# Interface mutations in a minibinder against sigma factor NccH

A single phenylalanine of the target, contacted by two helices of the starting binder, marks this site on RNA polymerase sigma factor NccH from Alcaligenes xylosoxydans xylosoxydans. It adjoins a helical surface of leucines and isoleucines bordered by charged residues.

Target sequence: MTDPSVDEALARRAAQGDQYAFGQLVQRHGRALAQAARSFGVPESDVDDIVQDTFIAAWHALDDFDSDKLFRPWLFRIGLNKMRDLRRFRQVRHFLFGAKDIEDAELTSDVPGPEREVSARLELAKIMQVLNRLDLASREIIILTSFVGMSHPEAAMALGTSAKAVESRVARARAKLTALLQSSQV

Starting 63-residue minibinder: PTRDKRVLAILQVALKEIQNTTNSRIVIDLLIVQPILSDETEDKEIKRVARESVAYVKRKGLS

The predicted pose of the binder on its target:
Amino acid sequence: MTDPSVDEALARRAAQGDQYAFGQLVQRHGRALAQAARSFGVPESDVDDIVQDTFIAAWHALDDFDSDKLFRPWLFRIGLNKMRDLRRFRQVRHFLFGAKDIEDAELTSDVPGPEREVSARLELAKIMQVLNRLDLASREIIILTSFVGMSHPEAAMALGTSAKAVESRVARARAKLTALLQSSQV
Amino acid sequence: PTRDKRVLAILQVALKEIQNTTNSRIVIDLLIVQPILSDETEDKEIKRVARESVAYVKRKGLS
């Protein structure tokens, strides 16, 4: 379990040059950062480099870290900026290669089974259509809060946006999805 | 069927799809469904399925 008060204490020591304290921060957060990178679509071959580059940048930016703020969202903001930079750099190459991946996904399993499971697949398909229309920032917010385990204020810090914008985007996405559940019975 | 039973069925299907697809964009989309729907209920089995989906992806990784 990652205790935020431990992170801030380690960060204060690391900001004073304590490399052992910084090593503890790497051990505490490295796996979560790598898994977040994968969730945001960073190719596996780049994940280790993104994580390493993030911690190198964090080490050099510790003087800018406000110890009254949360370390984990601050670290992830650095990491997300690097992931976004990589995404922009690779956008032309991804366009050329990405179209092929979609065909493989559409060959996944048929659904044999009870009538309830067939109905659930139809409802899931409708939900997936709504999700496909979400903008990247809304998807990032949900991944950070659901997969990484950040609070909405922490996700706002990590994304460099306001807590109000985070809440608005989550509420809008939630309302669209839950509306699909209200009228499908009979 | 209750709304909770419909939600549980939807999330169980989503977990099956996560386990059967290699497309990381589809896995991400299927993961996003989990917390949105599970936050609408206090049903323990729905919460468990949503947590299992996240744990599965964290254990196996995205490829």

All structures are modelled, and each reported effect reflects a computed assessment of the interface, not a measurement. Every mutant is built from and compared with the incumbent, the best binder up to that point.

## 1. K16M/I28L

K16M/I28L scores below the starting design. In binder helix 1, Met16 cannot replace the lysine's salt bridge to target Glu117. In helix 2, Leu28 keeps target Ser39 but trades Ile143 for Arg38 and Phe147. Either the lost charge or the altered branching could be responsible.

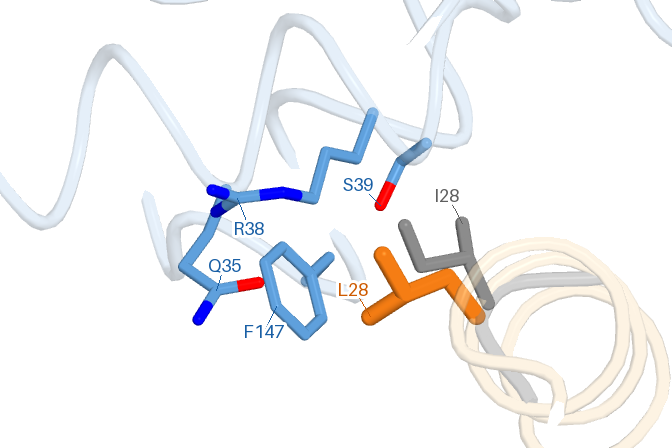
I28L is overlaid on the new pose, with the old side chain gray, the new one orange, and target Gln35, Arg38, Ser39 and Phe147 blue. Throughout, dashed lines are the polar contacts of just the one model drawn; the text follows the consensus of the predictions, so the two can differ.

## 2. N20S/K58D

N20S/K58D is predicted to be neutral and is not retained. Binder Asn20 has only a marginal contact to lose. In helix 3, Asp58 gives up the lysine's packing and backbone hydrogen bond with target Phe147, but a hydrogen bond to target Gln35 may compensate.

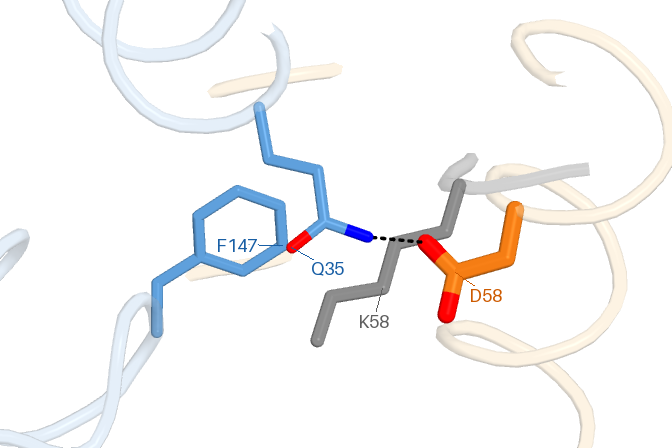
K58D is shown with target Gln35 and Phe147.

## 3. I26W/V57Y

The calculation strongly disfavors I26W/V57Y. Binder Ile26 and Val57 originally rest against target Ala105 and Phe147, respectively, whereas the mutant cannot be placed reliably. The aromatic rings may be too bulky, although no dependable contacts confirm this.

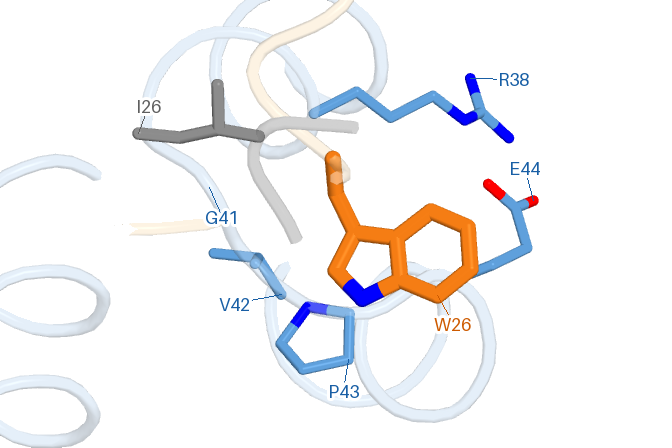
I26W is overlaid near target Arg38, Gly41 and Glu44.

## 4. R25S/I26W

R25S/I26W scores far below the incumbent. Ser25 removes a binder charge that lay close to the similarly charged target Arg139, yet no credible binding mode emerges. Suspicion falls on the tryptophan shared with mutant 3, though it is never tested alone.

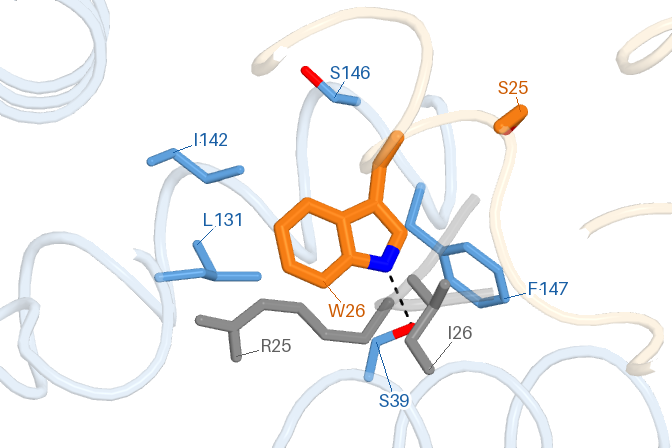
R25S/I26W is overlaid near target Ser39, Leu131, Ile142 and Phe147.

## 5. E17Y/R25Q

E17Y/R25Q scores about level with the incumbent, which stays. Binder Glu17 pairs with target Arg121 and hydrogen-bonds to Thr108; tyrosine instead lies against target Phe97, Ile102, Ala105 and Leu124. Binder Gln25 leaves target Arg139 for hydrogen bonds with Gly41, Arg87 and Arg93. The pose shifts, and the gains appear to balance the losses.

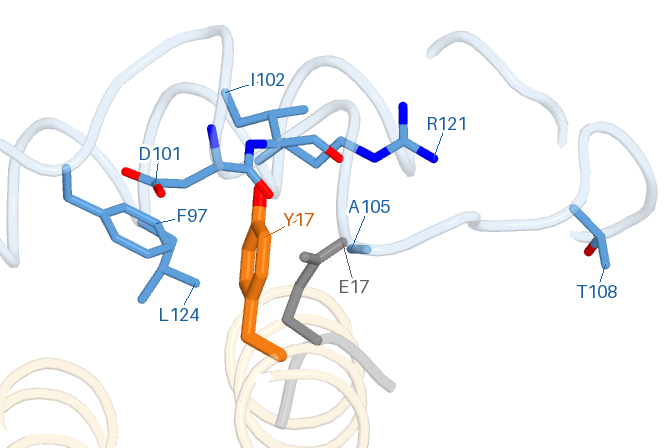
E17Y is shown with target Phe97, Ile102, Thr108 and Arg121.

## 6. D29S/L62F

D29S/L62F leaves the modelled interaction essentially unchanged and is set aside. Binder Ser29 replaces a salt bridge to target Arg139 with a hydrogen bond to the target Leu96 backbone. In the binder's tail, Phe62 keeps target Arg38 and exchanges Ser39 for Gln35. The salt bridge seems replaceable.

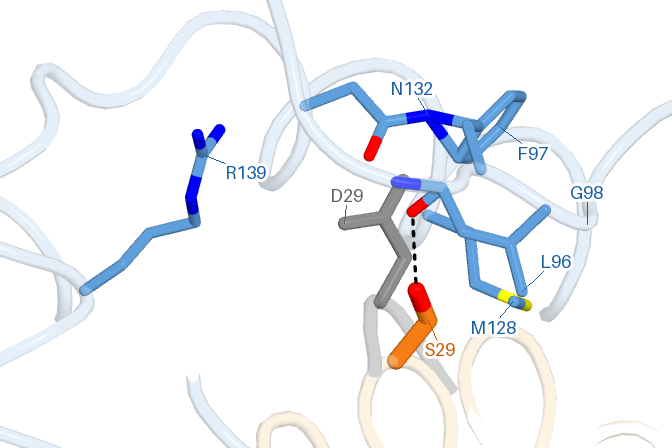
D29S is shown with target Leu96, Met128 and Arg139.

## 7. A14F/N23L

A14F/N23L is predicted to be highly deleterious. In the incumbent, binder Ala14 sits against target Leu124, while the binder's loop residue Asn23 has no consistent partner. A phenyl ring may not fit where a methyl group did, but the mutant's placement is too uncertain to establish a cause.

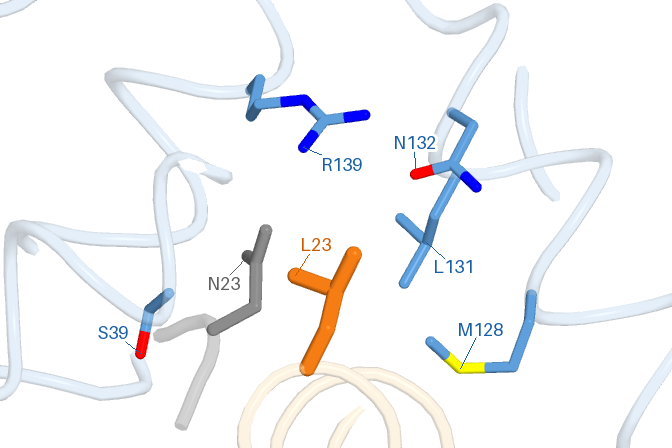
N23L is overlaid near target Met128, Leu131, Asn132 and Arg139.

## 8. S24K/I26L

S24K/I26L is favored by the calculation and becomes the incumbent. Early in binder helix 2, Lys24 forms a salt bridge with target Glu44, where serine had no lasting contact. Binder Leu26 leaves target Ala105 and only grazes Met128. The longer, charged side chain at 24 is the likelier contributor, although neither mutation is isolated.

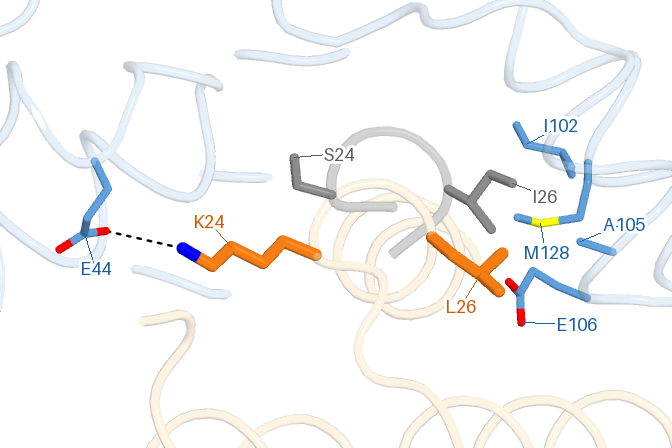
S24K/I26L is shown with target Glu44, Ala105 and Met128.

## 9. I10S/K16H

With I10S/K16H, the modelled interaction gets much weaker. Binder Ile10 normally nestles among target Ala120, Glu123, Leu124 and Ile127, and binder Lys16 pairs with target Glu117. The mutant has no well-defined pose, plausibly because helix 1 loses both a hydrophobic anchor and a salt bridge.

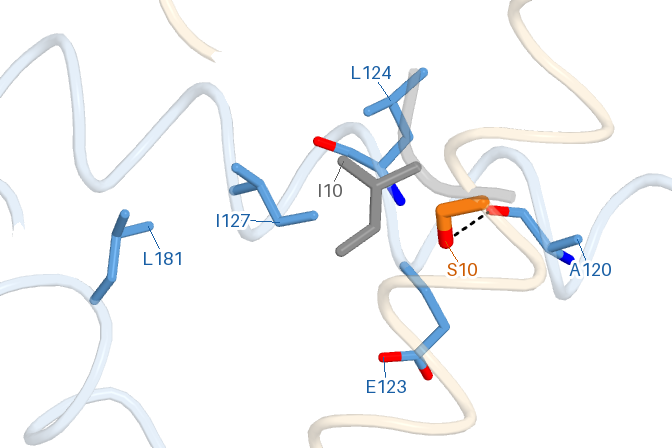
I10S is shown with target Ala120, Glu123, Leu124 and Ile127.

## 10. K5E/S63I

K5E/S63I is expected to help, and both mutations are carried forward. Binder position 5 makes no persistent contact before or after. At the binder's C terminus, serine only skims the target, whereas Ile63 packs against target Gln35 and Phe147 and hydrogen-bonds through its backbone to Arg31 and Gln35. These additions may outweigh the loss of the salt bridge to target Glu44.

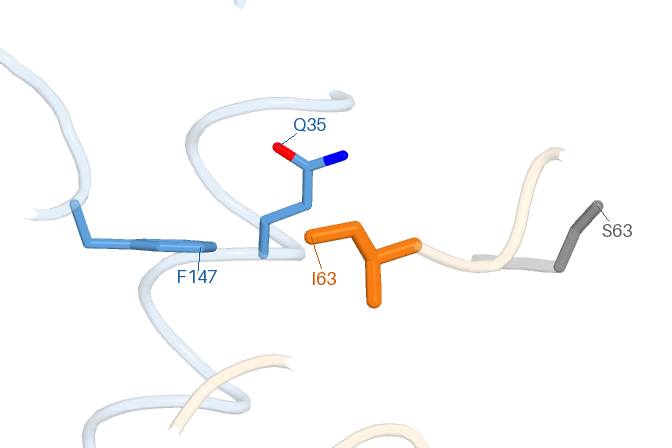
S63I is overlaid beside target Gln35 and Phe147.

## 11. I28E/I36E

I28E/I36E is expected to hurt severely. In the incumbent, binder Ile28 contacts target Arg38, Ser39 and Phe147, and binder Ile36 contacts target Ile142, Ser146, Arg174 and Leu177. The mutant yields no trustworthy complex. Burying carboxylates against these partly nonpolar patches probably costs more than the nearby arginines repay.

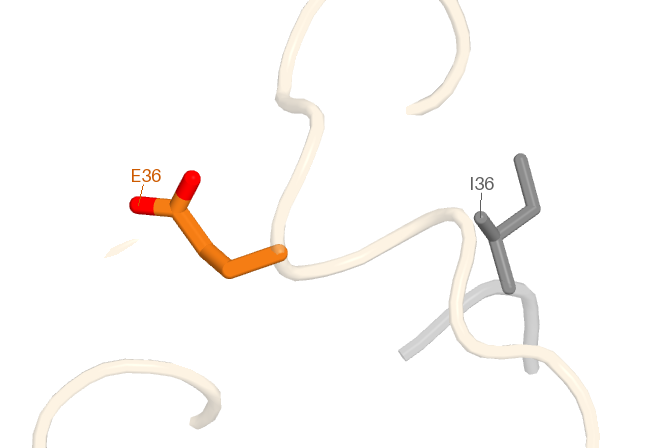
I36E is overlaid on the new pose, with no target residue near enough to draw.

## 12. I28T/D29S

The calculation is indifferent to I28T/D29S, so the incumbent stands. The pose shifts, and binder Thr28 meets target Phe97 instead of Arg38, Ser39 and Phe147. Binder Ser29 loses the salt bridge to target Arg139. Renewed packing of binder Ile10 and Ala14 against target Ile127 and Leu124 may offset these losses.

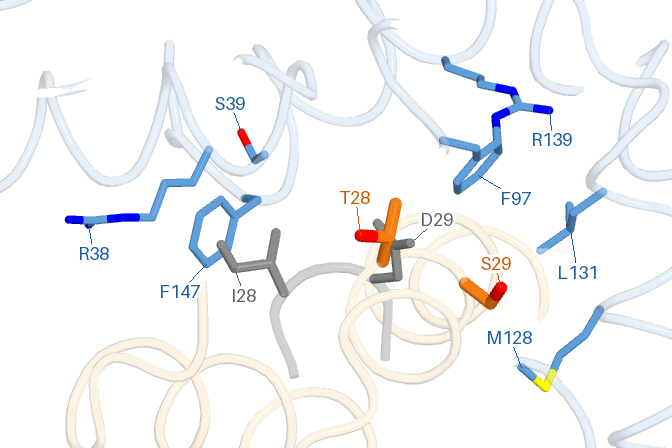
I28T/D29S is shown with target Phe97, Leu131, Arg139 and Phe147.

## 13. R25Q/I28M

R25Q/I28M is predicted to be deleterious. Binder Gln25 exchanges a salt bridge with target Asp101 for contact with Phe95. Binder Met28 keeps target Ser39 and Phe147 but moves from Arg38 to Gln35. Because R25Q is tolerated in mutant 5, the flexible methionine is the stronger suspect, though the backgrounds differ.

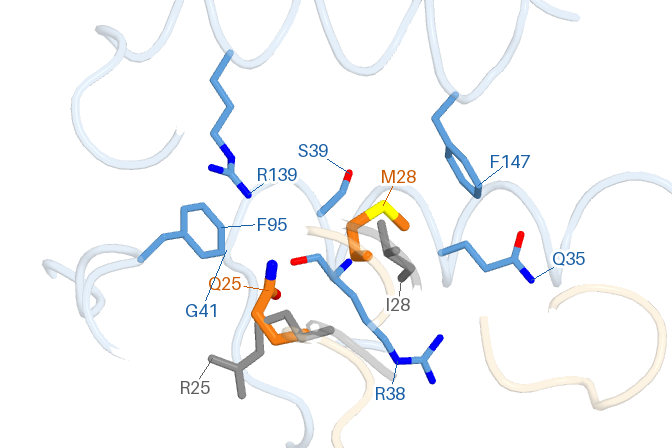
R25Q/I28M is shown with target Gln35, Ser39, Phe95 and Phe147.

## 14. E17I/D29Q

E17I/D29Q scores about the same as the incumbent and is not kept. The salt bridges to target Arg121 and Arg139 disappear. Binder Ile17 instead finds target Ile102 and Ala105, while binder Gln29 hydrogen-bonds to the target backbone at Leu96 and Gly98. Alternative partners apparently make both positions tolerant.

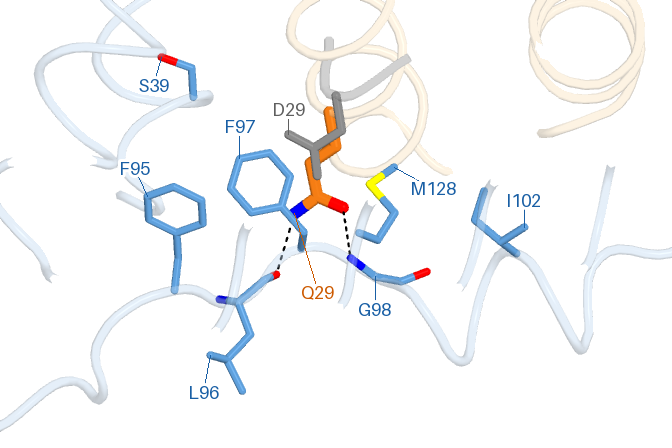
D29Q is shown with target Leu96, Phe97 and Gly98.

## 15. R6Y/V13H

R6Y/V13H is strongly disfavored by the calculation. Binder Tyr6 reduces the salt bridge with target Glu123 to a hydrogen bond and loses the arginine's bonds to the target backbone at Leu180 and Ser183. Binder His13 keeps valine's partners, target Arg121 and Leu124, but binder Lys16 and Glu17 lose their salt bridges. Disrupted charge pairing along helix 1 may explain the large effect.

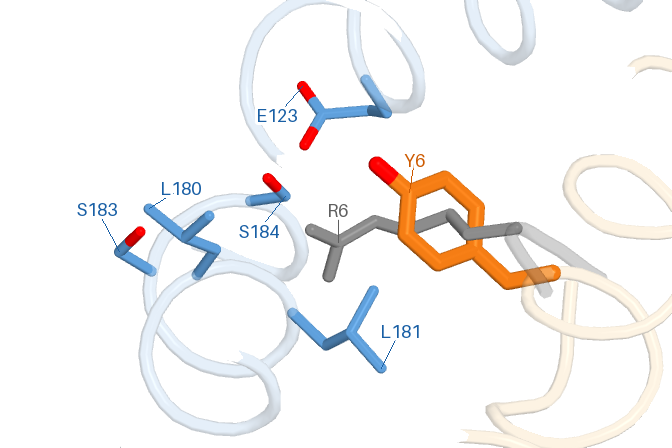
R6Y is shown with target Glu123, Leu180, Leu181 and Ser183.

## 16. V7I/P35K

V7I/P35K scores above the incumbent and replaces it. Binder Ile7 contacts target Leu181, as valine did, and binder Lys35 packs against target Ser146, which proline only brushed. The salt bridge from binder Lys24 to target Glu44 returns, while binder Ile63 loses its hydrogen bonds. Removing proline may steady helix 2, and isoleucine offers more nonpolar surface, but the contributions cannot be separated.

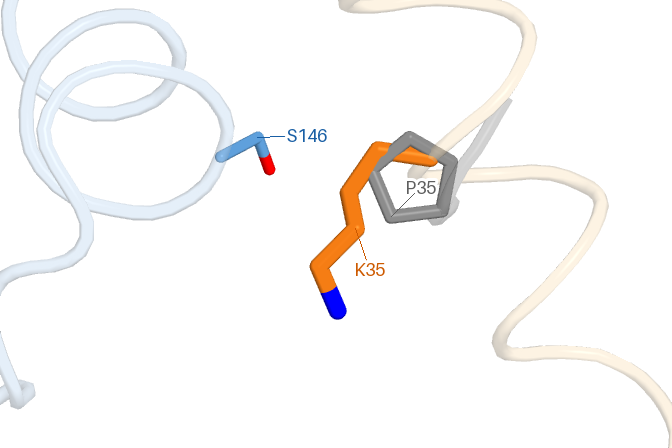
P35K is shown with target Ser146.

## 17. E17L/I28Y

The modelled interaction gets weaker with E17L/I28Y. Binder Leu17 trades the salt bridge with target Arg121 for packing against Phe97, Ile102 and Ala105, much as in the neutral mutants at this position. Binder Tyr28 keeps target Arg38 and Ser39 but loses Phe147, making it the more probable cause.

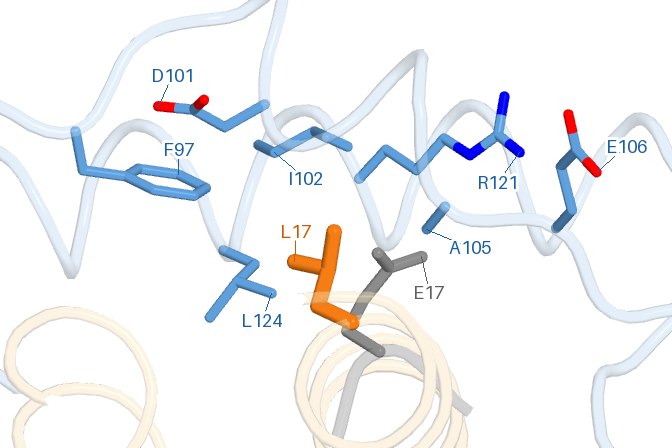
E17L is shown with target Phe97, Ile102, Ala105 and Arg121.

## Final design and target preferences

Mutant 16 is the best overall. It carries K5E/V7I/S24K/I26L/P35K/S63I, scores far above the start and has a confidently predicted interface.

Final sequence: PTRDERILAILQVALKEIQNTTNKRLVIDLLIVQKILSDETEDKEIKRVARESVAYVKRKGLI

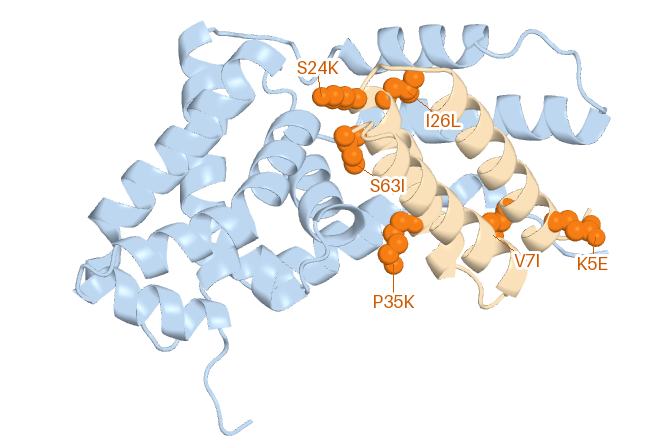
The final complex shows the target in pale blue, the binder in pale orange and the mutated side chains as orange spheres.

The predictions favor an aliphatic core. Binder Ile7, Ile10, Val13 and Ala14 cover the target surface around Leu124 and Leu181. Binder Leu30, Ile32, Val33 and Ile36 extend this across target Ile127, Met128, Leu131, Ile142 and Leu177, while binder Ile28 and Ile63 engage target Phe147. Position 28 appears to prefer a β-branched side chain, since only its threonine mutant holds level.

At the rim, the favored design pairs binder Arg6, Lys16 and Lys24 with target Glu123, Glu117 and Glu44, respectively, and binder Asp39 and Glu40 with target Arg174. Binder Lys35 supplies a helix-compatible contact with target Ser146, and binder positions 17 and 29 can accept uncharged residues.

Although all mutations come in pairs, the predictions argue against bulky aromatics at binder positions 14 and 26, a small polar residue at 10, acids at 28 and 36, and loss of positive charge at 6 and 16.